Student: The target is an acyl-CoA N-acyltransferase from Endogonaceae: MSTASETSDSSVLDFPSADSTFFKANTYHITPDVCLTPFLNTDVLALVHIHATSPNIERFTNNTQNPYTVTDAVEFLLRAQRDLIHEPTGTCLKFAIRDSRTMKLVGLLGVFRSWKYGPGDERWWSLGYALAEAWTRRGIVTACVRCVMEQVGRKLGARWWECQAMVGNLASRKVLEKCGFVLVEEVEGGMEKRVRGPDGKIRVERIDAWFFEKKE

The starting design is a 67-residue minibinder: MEVVIIQDFLSANVSPRRVEEAIEFQLELAREHGIDDVDVEVERALRRDGGELVPVIRITYRFEAER

Co-folded model of the target and the binder:
Amino acid sequence: MSTASETSDSSVLDFPSADSTFFKANTYHITPDVCLTPFLNTDVLALVHIHATSPNIERFTNNTQNPYTVTDAVEFLLRAQRDLIHEPTGTCLKFAIRDSRTMKLVGLLGVFRSWKYGPGDERWWSLGYALAEAWTRRGIVTACVRCVMEQVGRKLGARWWECQAMVGNLASRKVLEKCGFVLVEEVEGGMEKRVRGPDGKIRVERIDAWFFEKKE
Amino acid sequence: MEVVIIQDFLSANVSPRRVEEAIEFQLELAREHGIDDVDVEVERALRRDGGELVPVIRITYRFEAER
Repeated sequence: MSTASETSDSSVLDFPSADSTFFKANTYHITPDVCLTPFLNTDVLALVHIHATSPNIERFTNNTQNPYTVTDAVEFLLRAQRDLIHEPTGTCLKFAIRDSRTMKLVGLLGVFRSWKYGPGDERWWSLGYALAEAWTRRGIVTACVRCVMEQVGRKLGARWWECQAMVGNLASRKVLEKCGFVLVEEVEGGMEKRVRGPDGKIRVERIDAWFFEKKE
Repeated sequence: MEVVIIQDFLSANVSPRRVEEAIEFQLELAREHGIDDVDVEVERALRRDGGELVPVIRITYRFEAER
């Protein structure tokens, strides 16, 4: 979208529509049943739905509220919209994982600068993902991550990847290892997680973390 | 409570049935999450796609949701 950044209001969802050139150019077919696309304005309620039906998303992500509300979904999508495009290259960085038959959002995958190395070196990148419980254990995330590193990573000039997972997230560890990541460190309290306490206040907890790198 | 506004854009050439199906899909998701009072507005409009404006059907959903 050649003019999207100059006309976007950061308080209003304004993703390119499914018929747009941008959306079509940034759609990747993963399996007959699954594709990656940019987000759509109409993903708000599907996002609420996957969180409501997939408690492991909240358990193993660091910024997911419980209960997950429409407001939370809108705020997530506004952040994704703000960070949608890598400005130097025009490359899409934020994706919905979709059921190809219905185009319903069933997961998400984001690409971003490495938190650990990125301030000093633009060749280091990271990614994060989540998938609805009903769609897990089919190799979908592995295939999505491989596609993104190959297709999106090439456009970005990405050379090295790092990822984090909470200790105990065996499914994510398996995905990363299948994608060629190597566990390089386990750090006590290495991740922060935002947790709503019984009084309704958001607190930051420190969670033990696995750090992975892929240098190929 | 706050008002949530979601806009969808379809090609101006889609059938009225495709518009109805898009709306019903969103309304069903809303009902599943306890949102029963959704105001829906359908308009013809223009939207920027690359360097040109193209005719579209704009569907606007308005509803209240808890902060």

Where do they meet?

Tutor: The binder's first helix lies against the target's helical stretch from Asn41 to His49. Its strands reach target Asn41, Thr42, Val70 and Thr71, and the region from Asp14 to Thr21. All structures and binding outcomes here are computed, not measured. Each mutant is compared with the baseline, the best design so far.

Student: What does L29F/H33F/D49E do? In the binder's helix, Leu29 touches target Leu45 and Ala46, while His33 touches Val48 and hydrogen-bonds to His49. On the second strand, Asp49 hydrogen-bonds to the target's Thr21 backbone.

Tutor: It ranks far worse. Phe29 adds contact with target Lys104, but Phe33 cannot make the histidine's bond, and Glu49 has no steady partner. Binder Gln26 also loses its bond to target Thr42. The larger side chains may fit poorly.

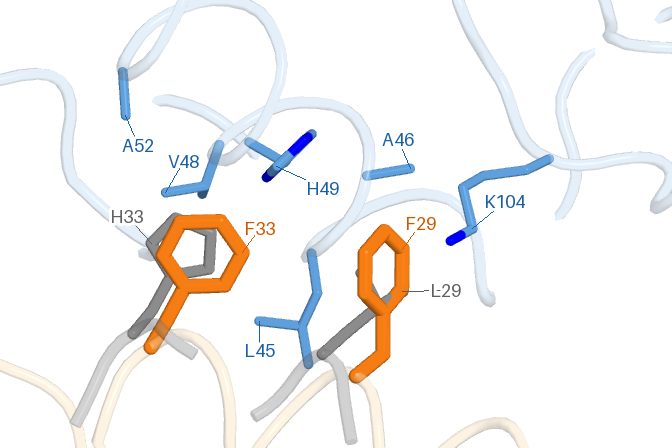
H33F and L29F near target Leu45, Ala46, Val48 and His49, with old side chains gray, new ones orange and target residues blue. The close-ups each come from a single predicted structure, whose polar contacts are dashed; the text goes by what most predictions agree on, which may be fewer bonds.

Student: And L29Q/R48P? Besides Leu29, it replaces binder Arg48, which grazes target Thr3.

Tutor: The predicted loss is large, with no reliable pose. Glutamine may be too polar for the patch, and proline may disrupt the second strand.

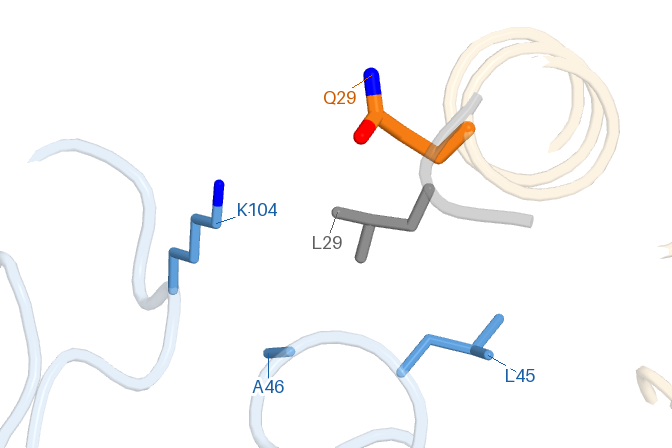
L29Q overlaid on the baseline pose, near target Leu45, Ala46 and Lys104.

Student: What about A65V/E66P, at the end of the third strand? Ala65 touches target Val70, and Glu66's backbone hydrogen-bonds to target Thr71.

Tutor: It comes out ahead in the prediction and becomes the baseline. Val65 keeps the Val70 contact, while Pro66 only brushes Thr71. Valine may offer more nonpolar surface, or proline may stiffen the tail.

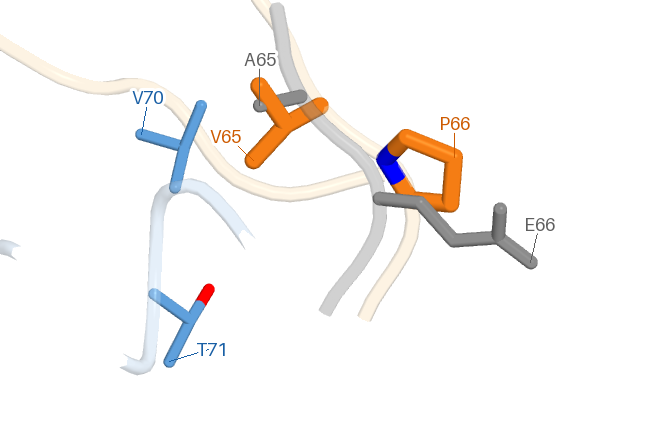
A65V and E66P beside target Val70 and Thr71.

Student: How does D8N/F9L/R62A fare? On the first strand, Asp8 touches target Thr42, and Phe9 skims Ser17 and Asn41. Binder Arg62 has no steady contact.

Tutor: Computed binding goes down. Asn8 still touches Thr42 and Leu9 skims Ser17. However, binder Arg47 trades its salt bridge with target Asp14 and its bond to Phe15's backbone for a bond to Ser17, possibly a poor exchange.

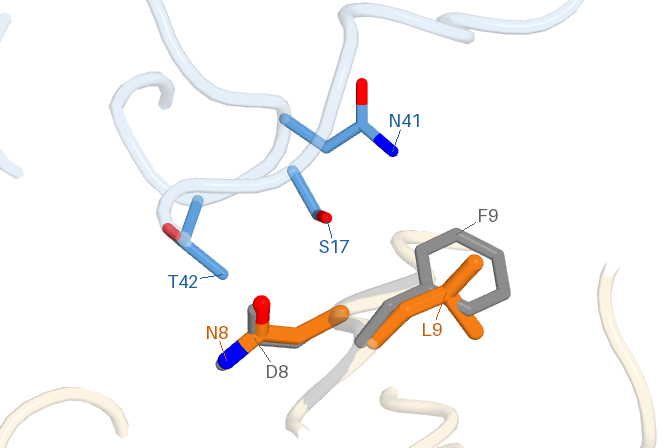
D8N and F9L near target Ser17, Asn41 and Thr42.

Student: And D8S/L29M? Asp8 rests on target Thr42, and Leu29 now on Leu45, Ala46 and His49.

Tutor: It falls far behind in the prediction. Ser8 hardly reaches Thr42, while Met29 keeps leucine's partners and adds Lys104. These contacts don't readily explain so large a drop.

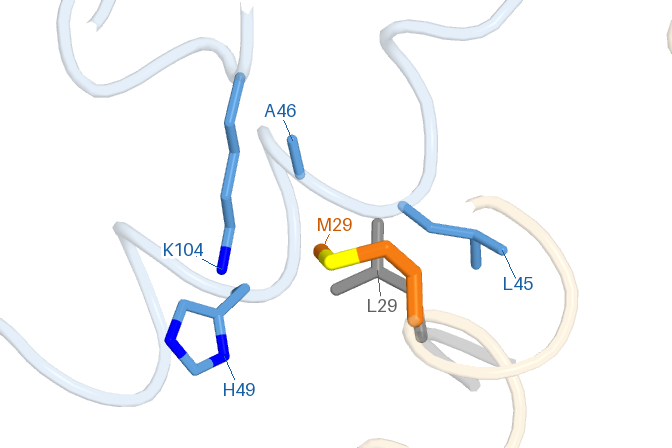
L29M among target Leu45, Ala46, His49 and Lys104.

Student: What of Q26N/P66N? Gln26, in the helix, touches target Thr42 and hydrogen-bonds to its backbone. Pro66 brushes target Thr71.

Tutor: This is predicted to impair binding greatly. Asn66 has no steady contact. Asn26 still touches Thr42 but loses the bond, probably because it is one carbon shorter.

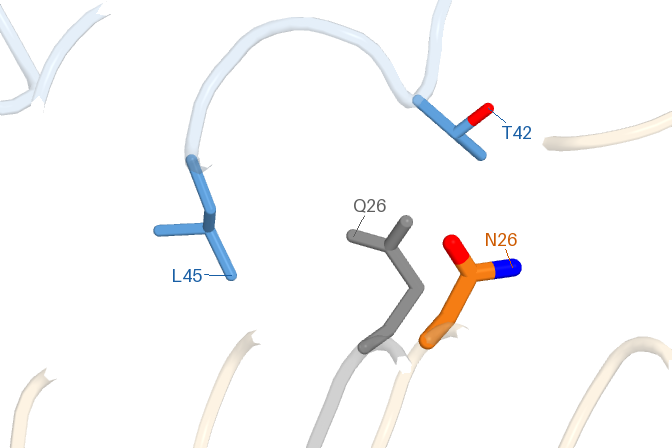
Q26N beside target Thr42 and Leu45.

Student: D8E/L29I/E32A changes Asp8 and Leu29 again, plus helix residue Glu32, which grazes target His49. How does it rank?

Tutor: Far worse. Glu8 keeps target Thr42, but Ala32 loses touch and Ile29 holds only Leu45. Binder Gln26's bond goes too. Isoleucine branches nearer the backbone, which may spoil the fit.

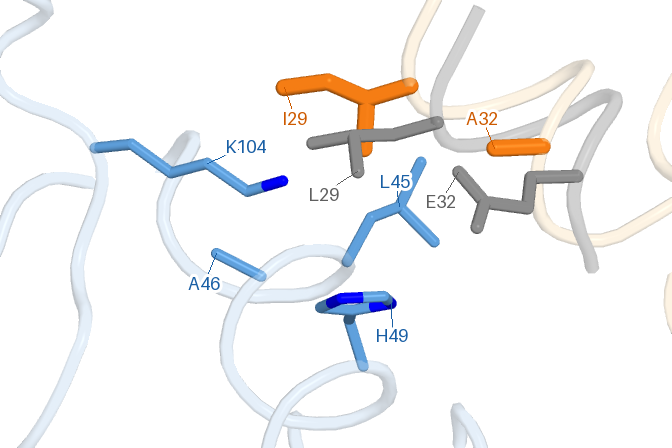
L29I and E32A near target Leu45, Ala46 and His49.

Student: And I5N/Q7S/L29W? Alongside Leu29, it replaces first-strand Ile5, without a steady partner, and Gln7, whose backbone bonds to target Asn41.

Tutor: Computed binding drops sharply. Asn5 grazes target Glu6, Ser7 keeps the bond, and Trp29 adds Lys104. But binder Gln26 loses its bond and Phe63 leaves target Val70, so the bulky ring may be displacing other contacts.

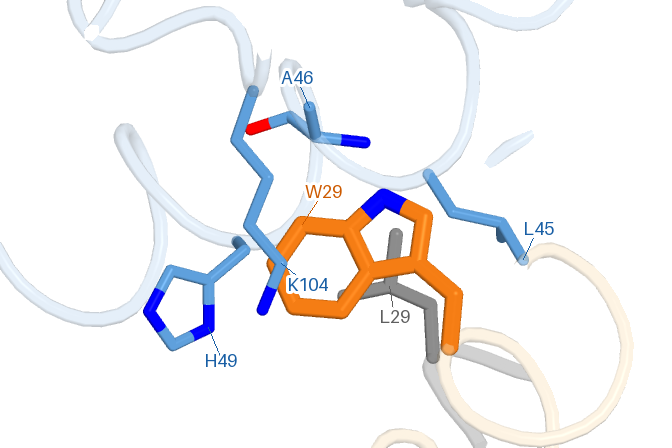
L29W among target Leu45, Ala46, His49 and Lys104.

Student: What happens with L29H/D49L? Leu29 covers the target's Leu45 patch, and Asp49 touches target Ser20 and bonds to Thr21.

Tutor: It ranks far worse, and no dependable pose emerges. Histidine brings polarity to a largely nonpolar contact, and leucine's side chain cannot hydrogen-bond. Either could be responsible.

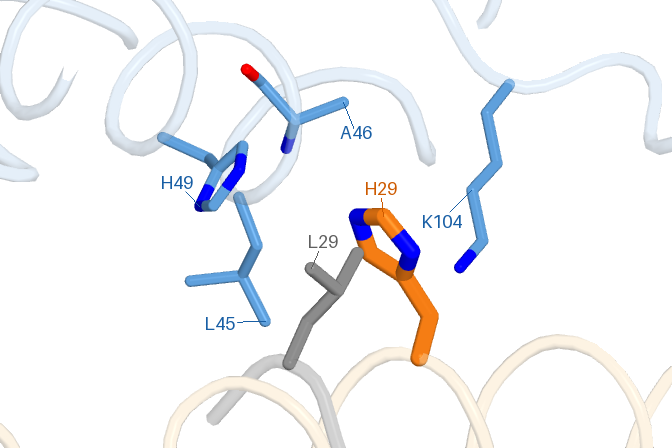
L29H near target Leu45, Ala46 and His49.

Student: How about L10A/H33Q/I57V? First-strand Leu10 skims target Asp19, His33 contacts target Val48 and His49, and third-strand Ile57 has no steady contact.

Tutor: This predicted gain becomes the baseline. Ala10's backbone bonds to Asp19, Gln33 keeps only Val48, and Val57 stays unengaged. The pose shifts: binder Ile5 takes over from Ile6 against target Asn41 and Thr42, and Met1 meets Thr71 as Val4 leaves Val70. The first strand may sit better, but no single substitution can be credited.

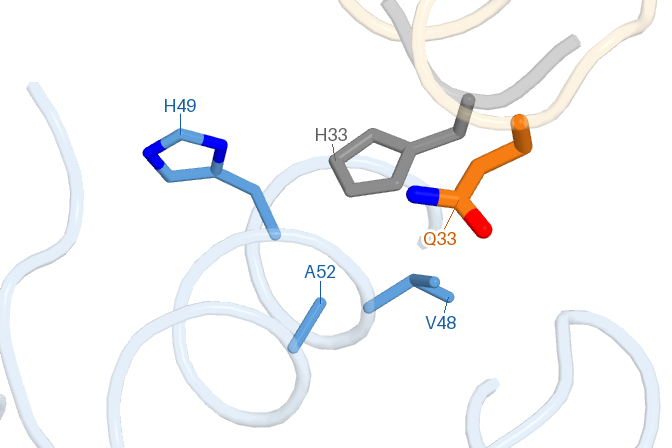
H33Q beside target Val48, His49 and Ala52.

Student: And E2P/F63P? Glu2's backbone bonds to target Ser11, and third-strand Phe63 lies against target Leu45 and Val70.

Tutor: The mutant comes out far behind in the prediction, without a trustworthy pose. Proline lacks a backbone NH, so both strands may suffer, and an aromatic contact is removed as well.

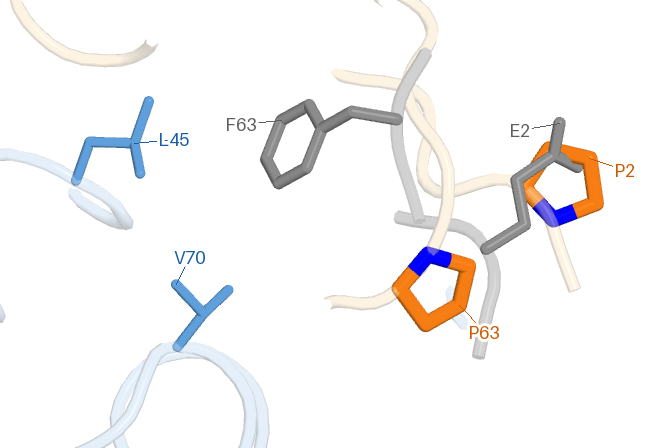
F63P and E2P overlaid on the baseline pose, with target Leu45 and Val70.

Student: What does D49G/V65F do? Asp49 bonds to target Thr21, and Val65 touches target Val70.

Tutor: It brings a large predicted loss, and the placement is uncertain. Glycine removes the carboxylate, while phenylalanine may crowd Val70.

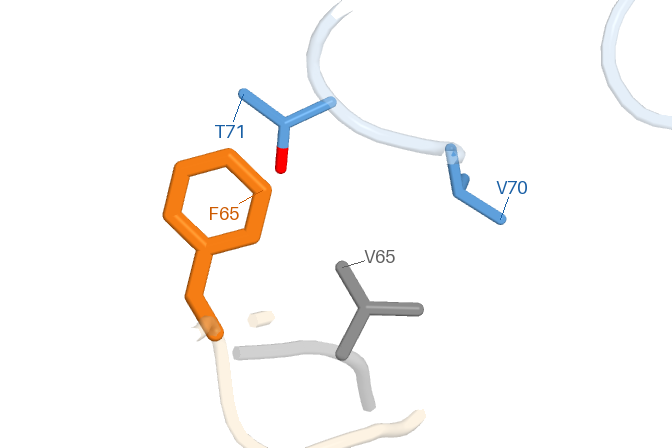
V65F overlaid on the baseline pose, near target Val70 and Thr71.

Student: And I5S/P66Q? Ile5 now nestles against target Asn41, Thr42 and Val44, while Pro66 brushes Thr71.

Tutor: It ranks far worse. Ser5 bonds to Asn41's backbone but gives up Thr42 and Val44, and Gln66 has no steady contact. New contacts form elsewhere, yet they and the bond may not replace isoleucine's nonpolar packing.

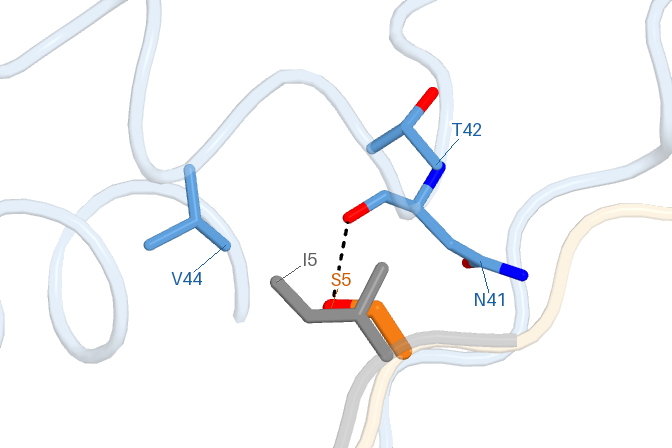
I5S beside target Asn41, Thr42 and Val44.

Student: What about D8P/Q26E? Asp8 now only skims target Ser17 and Asp19, and Gln26 bonds to the target's Thr42 backbone.

Tutor: Computed binding goes down steeply. Pro8 skims Ser17. Glu26 touches Thr42 and Leu45 but loses the bond, plausibly because it lacks glutamine's donor group. Binder Asp49 also lets go of target Ser20 and the Thr21 backbone.

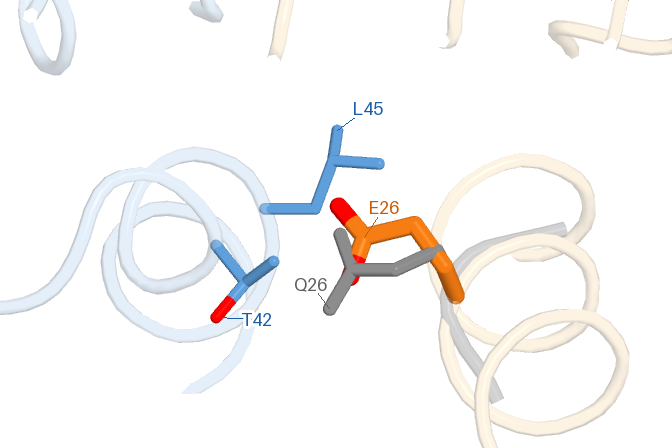
Q26E beside target Thr42 and Leu45.

Student: How does F25E/G50A fare? Phe25, in the helix, leans on target Lys104. Gly50, in a binder loop, has no steady contact.

Tutor: It is predicted to improve binding and becomes the baseline. Glu25 only grazes Lys104, Ala50 meets target Thr21, and binder Val3 gains target Val74. The new methyl group may help, as may a negative charge near lysine, though no salt bridge appears.

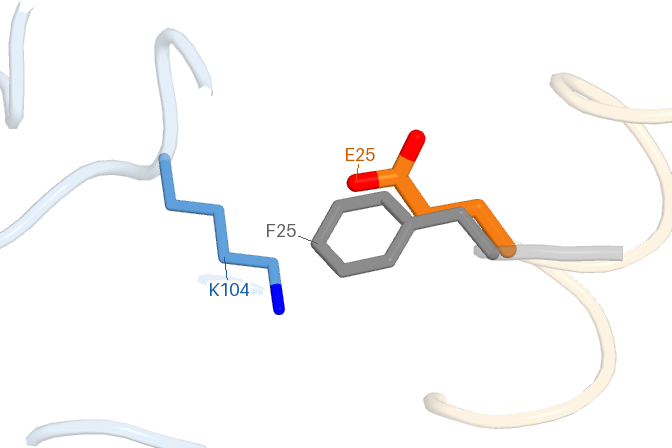
F25E beside target Lys104.

Student: And I6N/P66S/R67T? The backbones of Ile6 and Pro66 now bond to target Asn41 and Thr71 respectively, and the terminal Arg67 brushes Thr71.

Tutor: It ranks about the same, so the baseline stays. Asn6 keeps the bond, which presumably needs no particular side chain. The tail loosens from Thr71 and binder Val3 leaves target Val74, with little net effect.

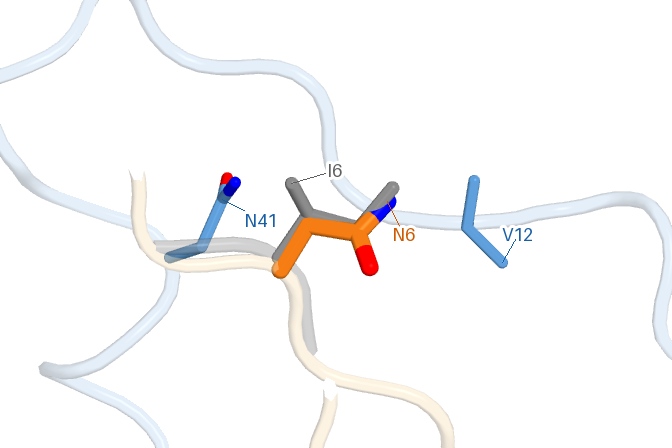
I6N near target Val12 and Asn41.

Student: What of V4T/D8L/L29I? First-strand Val4 grazes target Ser11 to Leu13, Asp8 skims Ser17 and Asp19, and Leu29 touches Leu45 and His49.

Tutor: It is predicted to impair binding severely. Thr4 pairs with the backbone of target Ser11 and Leu13, and Leu8 meets Ser17. But Ile29 again holds only Leu45, binder Glu32 loses a bond to target His49, and Phe63 leaves Leu45. Those losses may outweigh the additions.

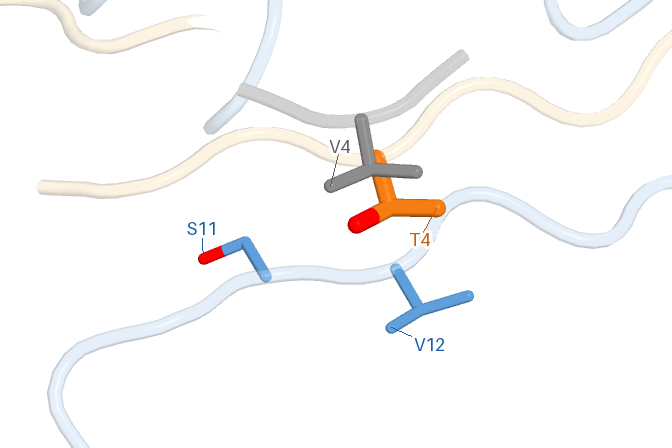
V4T beside target Ser11 and Val12.

Student: Which design is best overall?

Tutor: The one combining A65V/E66P, L10A/H33Q/I57V and F25E/G50A. It ranks far better than the start, with a confidently predicted interface: MEVVIIQDFASANVSPRRVEEAIEEQLELAREQGIDDVDVEVERALRRDAGELVPVVRITYRFEVPR

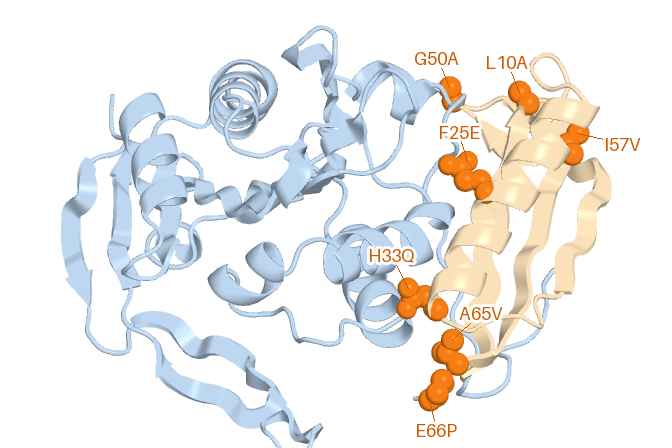
The final complex, with the target pale blue, the binder pale orange and side chains that differ from the start as orange spheres.

Student: So what does this target want from a binder?

Tutor: The predictions favor nonpolar packing on its helices: binder Leu29 against target Leu45 and His49, Ile5 against Asn41, Thr42 and Val44, and Phe63 and Val65 against Val70. They also favor well-placed polar groups: binder Gln26 at target Thr42, Arg47 paired with Asp14, and Asp49 bonding to Thr21, with Ala50 alongside. Binder positions 6, 25 and 33 and the last two residues look more tolerant.

They disfavor prolines within strands and replacements of binder Leu29, Gln26 or Asp49, even similar ones. Every mutant altering Asp8 also ranks worse, despite its modest contacts. Because substitutions always come in groups, these preferences remain inferences.